# A minibinder for a putative metal-binding protein

The target is a putative metal-binding protein from Rhodospirillales.

Target sequence: MSELPSHTLHICVTCRPKGASPDAVRDGRLLFEAVAALHAEWPARDQVALNGVECMSGCDRACTVALSGPGKPSYLFCDKAPTPETAAAALDLAAQYAASDTGVLMRGDRPGPFRSGILAKIPPAAL

Starting binder: QSKYRRWFLEQLMAEGLSRREARRILREVEDYARKNGIHSLMEFSMVLWRYADKVENAKEAAAAS

Computed backbone of the complex, before any changes:
């Protein structure tokens, strides 16, 4: 029986900028791969799973990144650049989220790349 | 989405909006959702945060001038 992390960082692997060639490497794939490389060496990887997903309803606002965890709000972020800085910030954000009792992440406490660009916040199933 | 109204208000304030701003945005989005048949929590939240982003951008533009 395997133990699974209770929190998940989701990255859309199919996102691409509006007007990008359908043949180009998708920005979401680039971001996912950058995060995966960091996640593999990340001390907290047992607390937060990394999940590549194919669609999070934000395809025209690439790249999209989501966080979910038990009893916490789900976050969906958009307009994220597929860069190493963003990848590192996503893991910093995930660490804050996992450590937070409520999962509420104040704008001023979030890493710079994630201070804006909230596409949606979804309340936990039980309020 | 009405049972989540207080929660959404608190989330808007967590982003730095005043209570007055947050209440105004929430009211406007609730009206929009009713007129357009928006019933899903995800869709409501997407409209809400689009409005909140517009308000934050306008405040930043005004502060920079």
């Amino acid at each position: 029986m395997s133990e699974l992390p209770s929190h998940t960082l989701h990255i859309c692997v199919t996102c691409r900028p509006k007007g990008a060639s359908p043949d180009a490497v998708r920005d979401g794939r680039l971001l996912f791969e950058a995060v995966a490389a960091l996640h593999a060496e990340w001390p907290a990887r047992d607390q937060v799973a990394l999940n590549g997903v194919e669609c999070m309803s934000g395809c025209d606002r690439a790249c999209t990144v989501a966080l979910s965890g038990p009893g916490k709000p789900s976050y969906l972020f958009c307009d994220k650049a597929p860069t190493p800085e963003t990848a590192a910030a996503a893991l910093d954000l995930a660490a804050q989220y996992a450590a937070s009792d409520t999962g509420v992440l104040m704008r001023g406490d979030r890493p710079g790349p994630f201070r804006s660009g909230i596409l949606a916040k979804i309340p936990p199933a039980a309020l | 989405q009405s049972k989540y109204r207080r929660w959404f208000l608190e989330q808007l304030m967590a982003e730095g909006l005043s209570r007055r701003e947050a209440r105004r945005i929430l009211r406007e989005v609730e009206d929009y959702a009713r007129k357009n048949g928006i019933h899903s929590l995800m869709e409501f939240s997407m409209v809400l945060w689009r409005y909140a982003d517009k308000v934050e951008n306008a405040k930043e533009a005004a502060a920079a001038s």

All structures and outcomes here are computed predictions, not experimental measurements.

## The target's Lys121 strand and nearby prolines

Problem: A variant swaps binder Trp7 to Gln, Met46 to Leu and Glu56 to Asn. Trp7 covers target Pro73, Lys121, Ile122, Pro123, Pro124 and Leu127, Met46 meets Leu119, and Glu56 grazes Arg107. How should it fare against the incumbent, the best design so far?

Solution: Likely on par, so the starting design stays. Gln7 keeps only Pro123 and Pro124, while Leu46 and Asn56 retain their partners. Gains elsewhere may offset the lost ring.

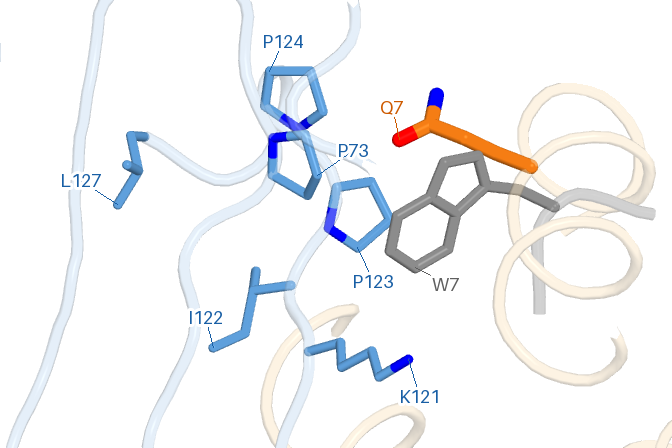
Trp7 to Gln, with the old side chain gray, the new one orange, and target residues including Pro123 and Pro124 blue. In every panel, a dashed line is a polar contact in that particular model; some don't hold up in repeat predictions, and the text doesn't count them.

Problem: The binder's swaps are Phe8 to Tyr, Met42 to Ser and Trp49 to Leu. Phe8 brushes target Lys121 and Pro123, Met42 rests on Ile122, and Trp49 covers Ile118, Ala120 and Lys121. What is the predicted consequence?

Solution: Reduced binding is predicted, and no reliable bound arrangement emerges. Shrinking two nonpolar contact residues may be responsible, though neither swap is tested alone.

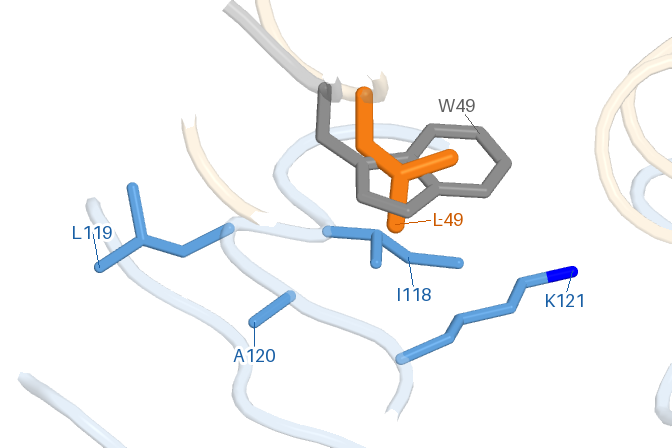
Trp49 to Leu beside target Ile118, Leu119, Ala120 and Lys121.

Problem: This variant takes binder Glu15 to Met, Leu41 to Pro and Ser45 to Asn. Glu15 forms salt bridges with target Arg110 and Lys121, Leu41 meets Pro123, and Ser45 touches Ala120 and hydrogen-bonds to Lys121's backbone. Should it bind less or more avidly?

Solution: Far less avidly, by prediction, with no dependable placement. Plausible causes include the lost negative charge and a proline interrupting the backbone hydrogen bonds of binder helix 3.

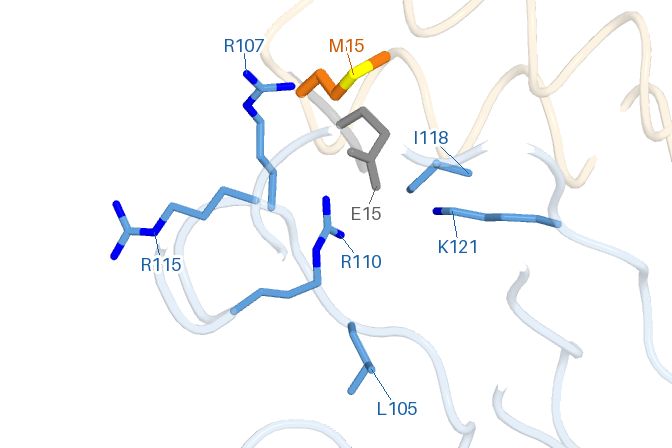
Glu15 to Met, overlaid on the earlier design's pose, near target Arg110 and Lys121.

Problem: The binder's swaps are Glu15 to Gln, Leu41 to Phe and Met42 to Val. Glu15 pairs with target Arg110 and Lys121, Leu41 contacts Pro123, and Met42 contacts Ile122. Does the association become less stable?

Solution: Yes, it is predicted to be less stable, and its geometry is uncertain. Neutral glutamine cannot form salt bridges, but the reshaped nonpolar side chains could also contribute.

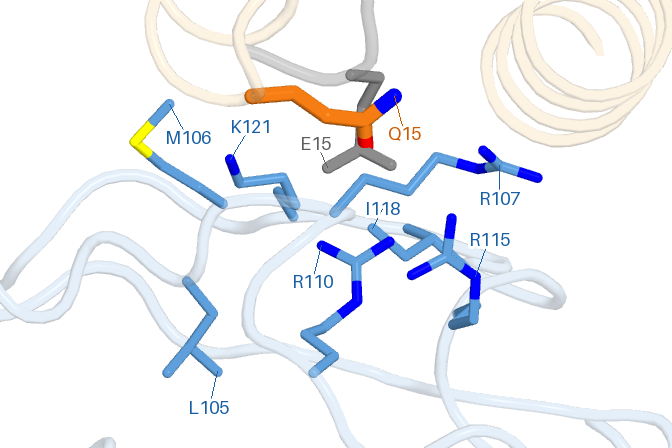
Glu15 to Gln near target Arg110, Ile118 and Lys121.

Problem: A variant takes binder Gln11 to Arg, Ala14 to Leu and Glu56 to Asp. Gln11 hydrogen-bonds to target Lys121, Ala14 sits against Met106, and Glu56 skims Arg107. Is it predicted to bind more strongly?

Solution: No, predicted binding is much weaker, with no trustworthy contacts to inspect. Arginine may be repelled by Lys121, and leucine may crowd Met106.

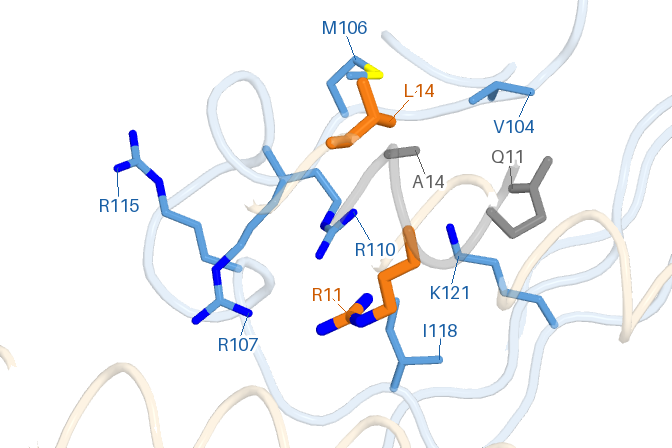
Gln11 to Arg and Ala14 to Leu, overlaid on the earlier design's pose, near target Met106 and Lys121.

Problem: Binder Trp7, in helix 1, spans target Pro73, Lys121 through Pro124, and Leu127. Were the binder to carry Trp7 to Ile alone, how would it fare?

Solution: Likely worse than the incumbent, which is still the starting design. The variant cannot be placed reliably. A short, branched side chain probably substitutes poorly for a broad ring lying against prolines.

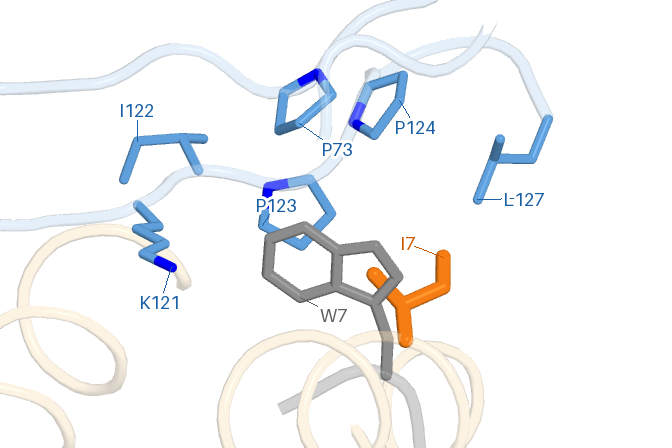
Trp7 to Ile beside target Pro73, Pro123, Pro124 and Leu127.

## The target's Arg107 and the edges of the interface

Problem: Binder Glu56, in helix 3, only just reaches target Arg107. What does Glu56 to Ala mean for binding?

Solution: Enhanced binding is predicted, and this variant becomes the incumbent. Ala56 settles against Arg107, while binder Asp53 and Asn57 gain hydrogen bonds to target Gly117's backbone and Arg107, respectively. The small, helix-favoring residue may permit a closer fit, outweighing losses such as the salt bridge from binder Glu15 to target Lys121.

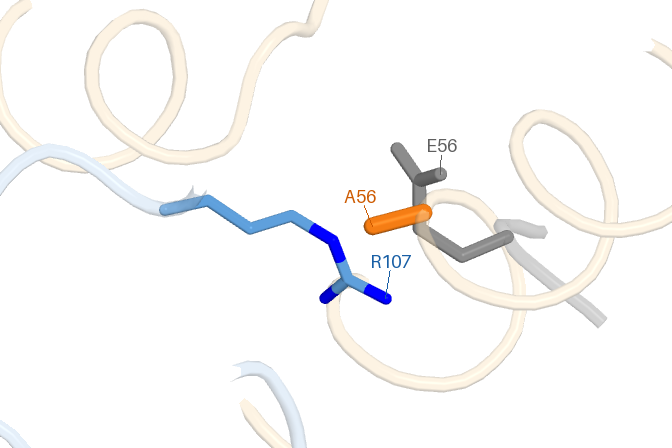
Glu56 to Ala beside target Arg107.

Problem: Binder Lys3 makes glancing contact with target Leu127. Should the Lys3 to Tyr variant bind less or more avidly than the incumbent?

Solution: Less avidly, according to the prediction. Tyr3 lies against Leu127 and other contacts return, so the contacts do not explain the decline.

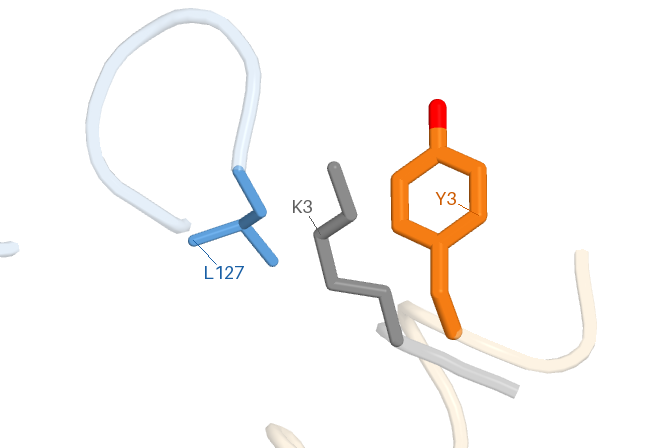
Lys3 to Tyr beside target Leu127.

Problem: The binder's swaps are Arg50 to Ile, Asn57 to Asp and Glu60 to Thr. Arg50 lies near the like-charged target Arg61, while Asn57 hydrogen-bonds to target Arg107 and Glu60 forms a salt bridge with it. Is the association destabilized?

Solution: Yes, predicted stability falls sharply. Ile50 meets target Leu119 and Asp57 takes over the salt bridge, but Thr60 scarcely reaches Arg107. A charge at 57 may be no substitute for one at 60, although the combined swaps obscure the cause.

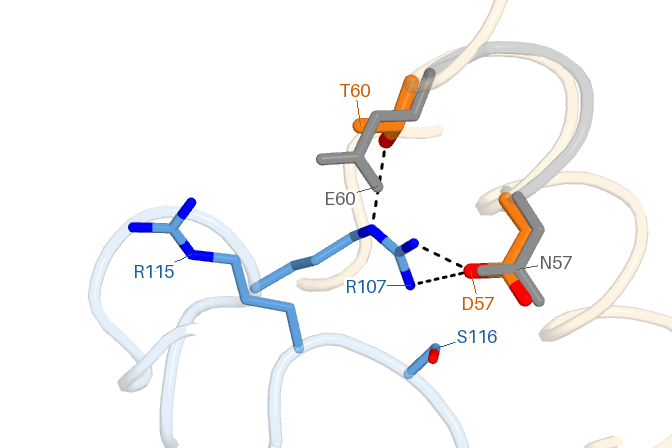
Asn57 to Asp and Glu60 to Thr near target Arg107, Arg115 and Ser116.

Problem: Binder Asp53 rests on target Ser116 and hydrogen-bonds to the backbone of Gly117. Is the Asp53 to Arg variant predicted to bind more strongly?

Solution: No, it is predicted to bind far more weakly. Arg53 merely brushes target Gly117 and Ile118, and binder Asn57 loses its bond to Arg107. A long, positive side chain probably suits neither the loop backbone nor the nearby target arginine.

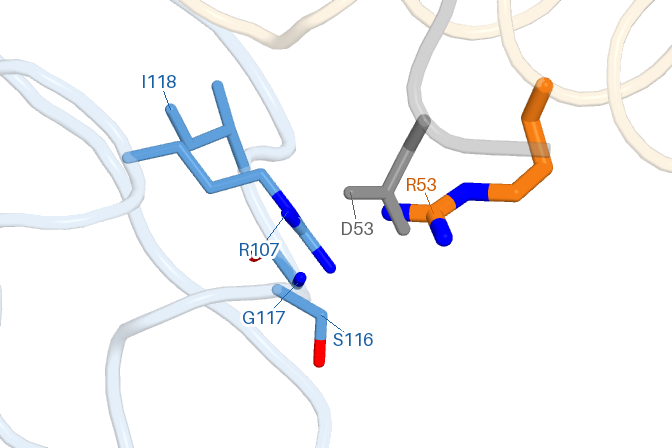
Asp53 to Arg near target Arg107, Ser116, Gly117 and Ile118.

Problem: Binder Arg50 puts a positive charge close to target Arg61. How would an Arg50 to Thr variant fare?

Solution: Likely level with the incumbent, which stays. Thr50 lightly touches target Arg61 and Leu119. Removing the like-charge pairing seems to offer little by itself.

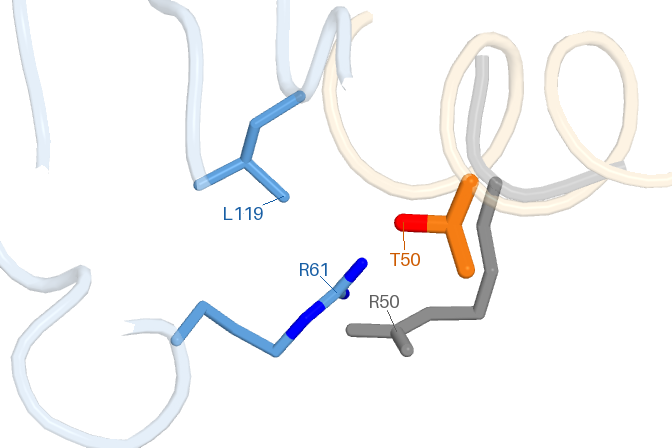
Arg50 to Thr near target Arg61 and Leu119.

Problem: Binder Glu60 forms a salt bridge with target Arg107. What is the binding consequence of Glu60 to Val?

Solution: Reduced binding is expected. Val60 hardly contacts Arg107 and cannot pair with its charge. Losing the bridge is the likely cause, consistent with the earlier variant containing Thr60.

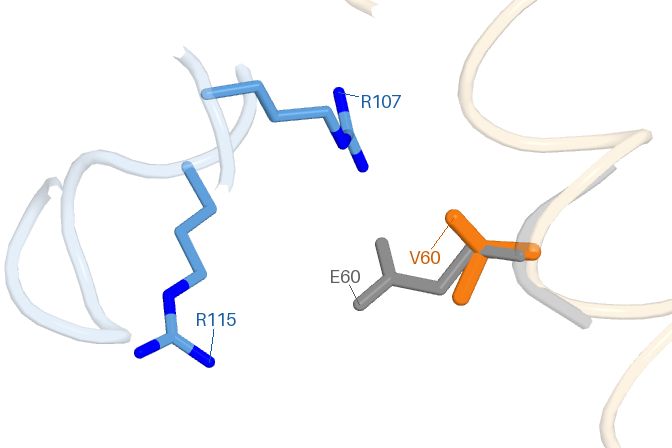
Glu60 to Val near target Arg107 and Arg115.

## The contact faces of binder helices 1 and 3

Problem: A variant takes binder Tyr4 to Leu, Trp7 to Leu and Arg50 to Asp. Tyr4 contacts target Pro123 and Leu127, Trp7 covers the proline-rich patch, and Arg50 neighbors Arg61. Should it bind less or more avidly?

Solution: More avidly, by prediction, and all three swaps join Ala56 in the new incumbent. Leu4 keeps Pro123, which Leu7 only grazes. Binder Phe8 now meets Pro123, and Gln11 gains hydrogen bonds to target Tyr75 and, through backbone, Lys121. Asp50 has no consistent partner. The new contacts, or a more negative binder facing a positive surface, may outweigh the missing tryptophan.

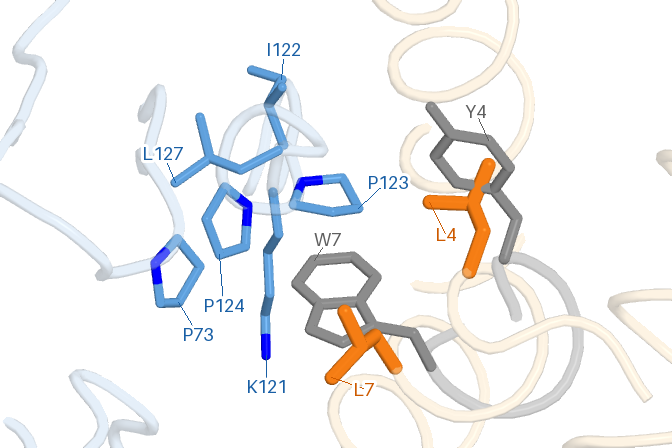
Trp7 to Leu and Tyr4 to Leu near target Pro73, Pro123 and Leu127.

Problem: The binder's swaps are Met42 to Phe, Trp49 to Phe and Asp53 to Glu. Met42 touches target Ile122, Trp49 covers Ile118, Ala120 and Lys121, and Asp53 bonds to the backbone of Gly117 and Ile118. Does the association lose stability?

Solution: Yes, the modelled association is less stable. Phe42 adds target Leu76 and Ala120, Phe49 loses Ala120, and Glu53 keeps both backbone bonds. Binder Leu41 loses Pro123 and Glu15 loses Ile118, so extra bulk at 42 or 53 may disturb the fit.

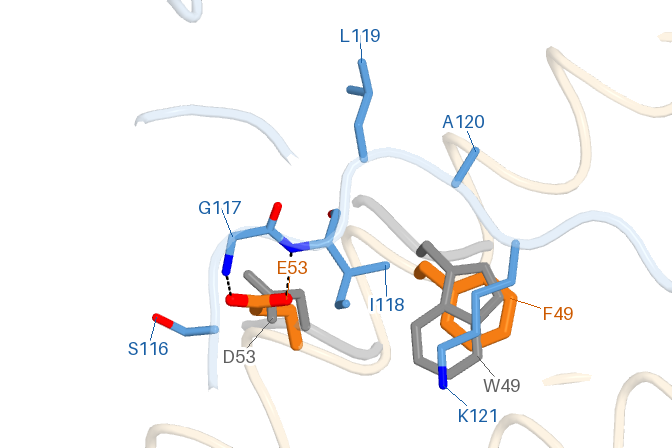
Asp53 to Glu and Trp49 to Phe along target Ser116 through Lys121.

Problem: This variant takes binder Leu7 to Trp, Trp49 to Phe and Asp50 to Thr. Leu7 skims target Pro123, Trp49 lies over Ile118, Ala120 and Lys121, and Asp50 lacks a lasting contact. Is stronger binding predicted?

Solution: Yes, predicted binding is far stronger, making this the incumbent. Trp7 again spans target Pro73, Lys121 through Pro124, and Leu127. Phe49 keeps all three partners, Thr50 makes only light contacts, and binder Asp53 gains a salt bridge with target Arg107. The restored ring probably contributes, given the cost of Trp7 to Ile alone, but each swap's share is unresolved.

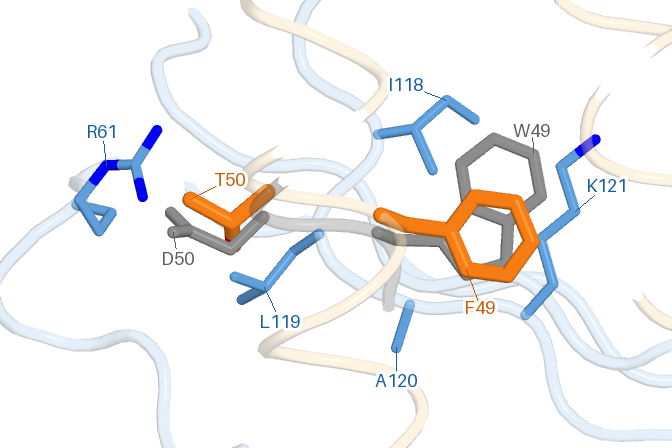
Trp49 to Phe and Asp50 to Thr near target Arg61 and Ile118 through Lys121.

Problem: The binder's swaps are Phe8 to Pro, Leu41 to Ala and Ala56 to Ser. Phe8 brushes target Lys121, Leu41 rests against Ile122 and Pro123, and Ala56 grazes Arg107. How would this variant fare?

Solution: Likely far worse, so the incumbent stays. Ser56 meets Arg107, but Pro8 and Ala41 hold no lasting contacts. Binder Leu4 loses Pro123, and both Leu4 and Trp7 lose Leu127. Proline may distort helix 1, while alanine may leave a gap at 41.

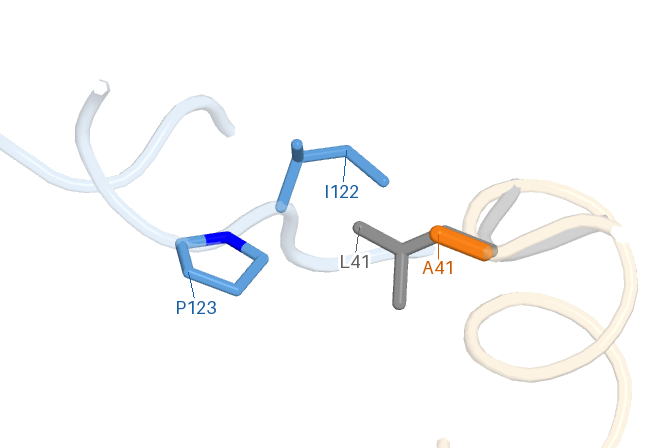
Leu41 to Ala beside target Ile122 and Pro123.

## The whole interface

The best design carries Tyr4 to Leu, Trp49 to Phe, Arg50 to Thr and Glu56 to Ala. It is predicted to bind far better than the start, with a confidently modelled interface.

Best binder: QSKLRRWFLEQLMAEGLSRREARRILREVEDYARKNGIHSLMEFSMVLFTYADKVANAKEAAAAS

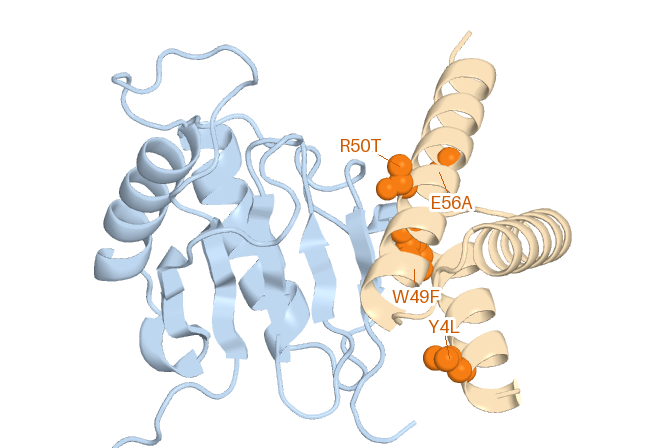
The final complex, with the target pale blue, the binder pale orange and side chains that differ from the start as orange spheres.

The predictions favor a nonpolar center flanked by acidic side chains. In binder helix 1, tryptophan at 7 gives the broadest cover of the target's prolines, although smaller residues are tolerated alongside certain other swaps. Leu4 extends that cover, Gln11 meets target Lys121, small Ala14 fits against Met106, and Glu15 pairs with Arg110 and Lys121.

In binder helix 3, the favored design lays Leu41, Met42, Met46 and an aromatic ring at 49 along target Ile118 through Pro123, with Ser45 bonding to the strand's backbone. These positions change only in combinations, so their individual needs are less certain. Single swaps give firmer support for Asp53 beside target Gly117, and for small Ala56 and acidic Glu60 beside target Arg107. Position 50 is more permissive.

The predictions argue against a positive charge at binder position 53, an uncharged residue at 60 and tyrosine at 3. Combined swaps also caution against proline within the helices, arginine at 11, loss of the acid at 15 and shrinking the nonpolar residues at 41 and 42. An added contact does not by itself mean stronger predicted binding.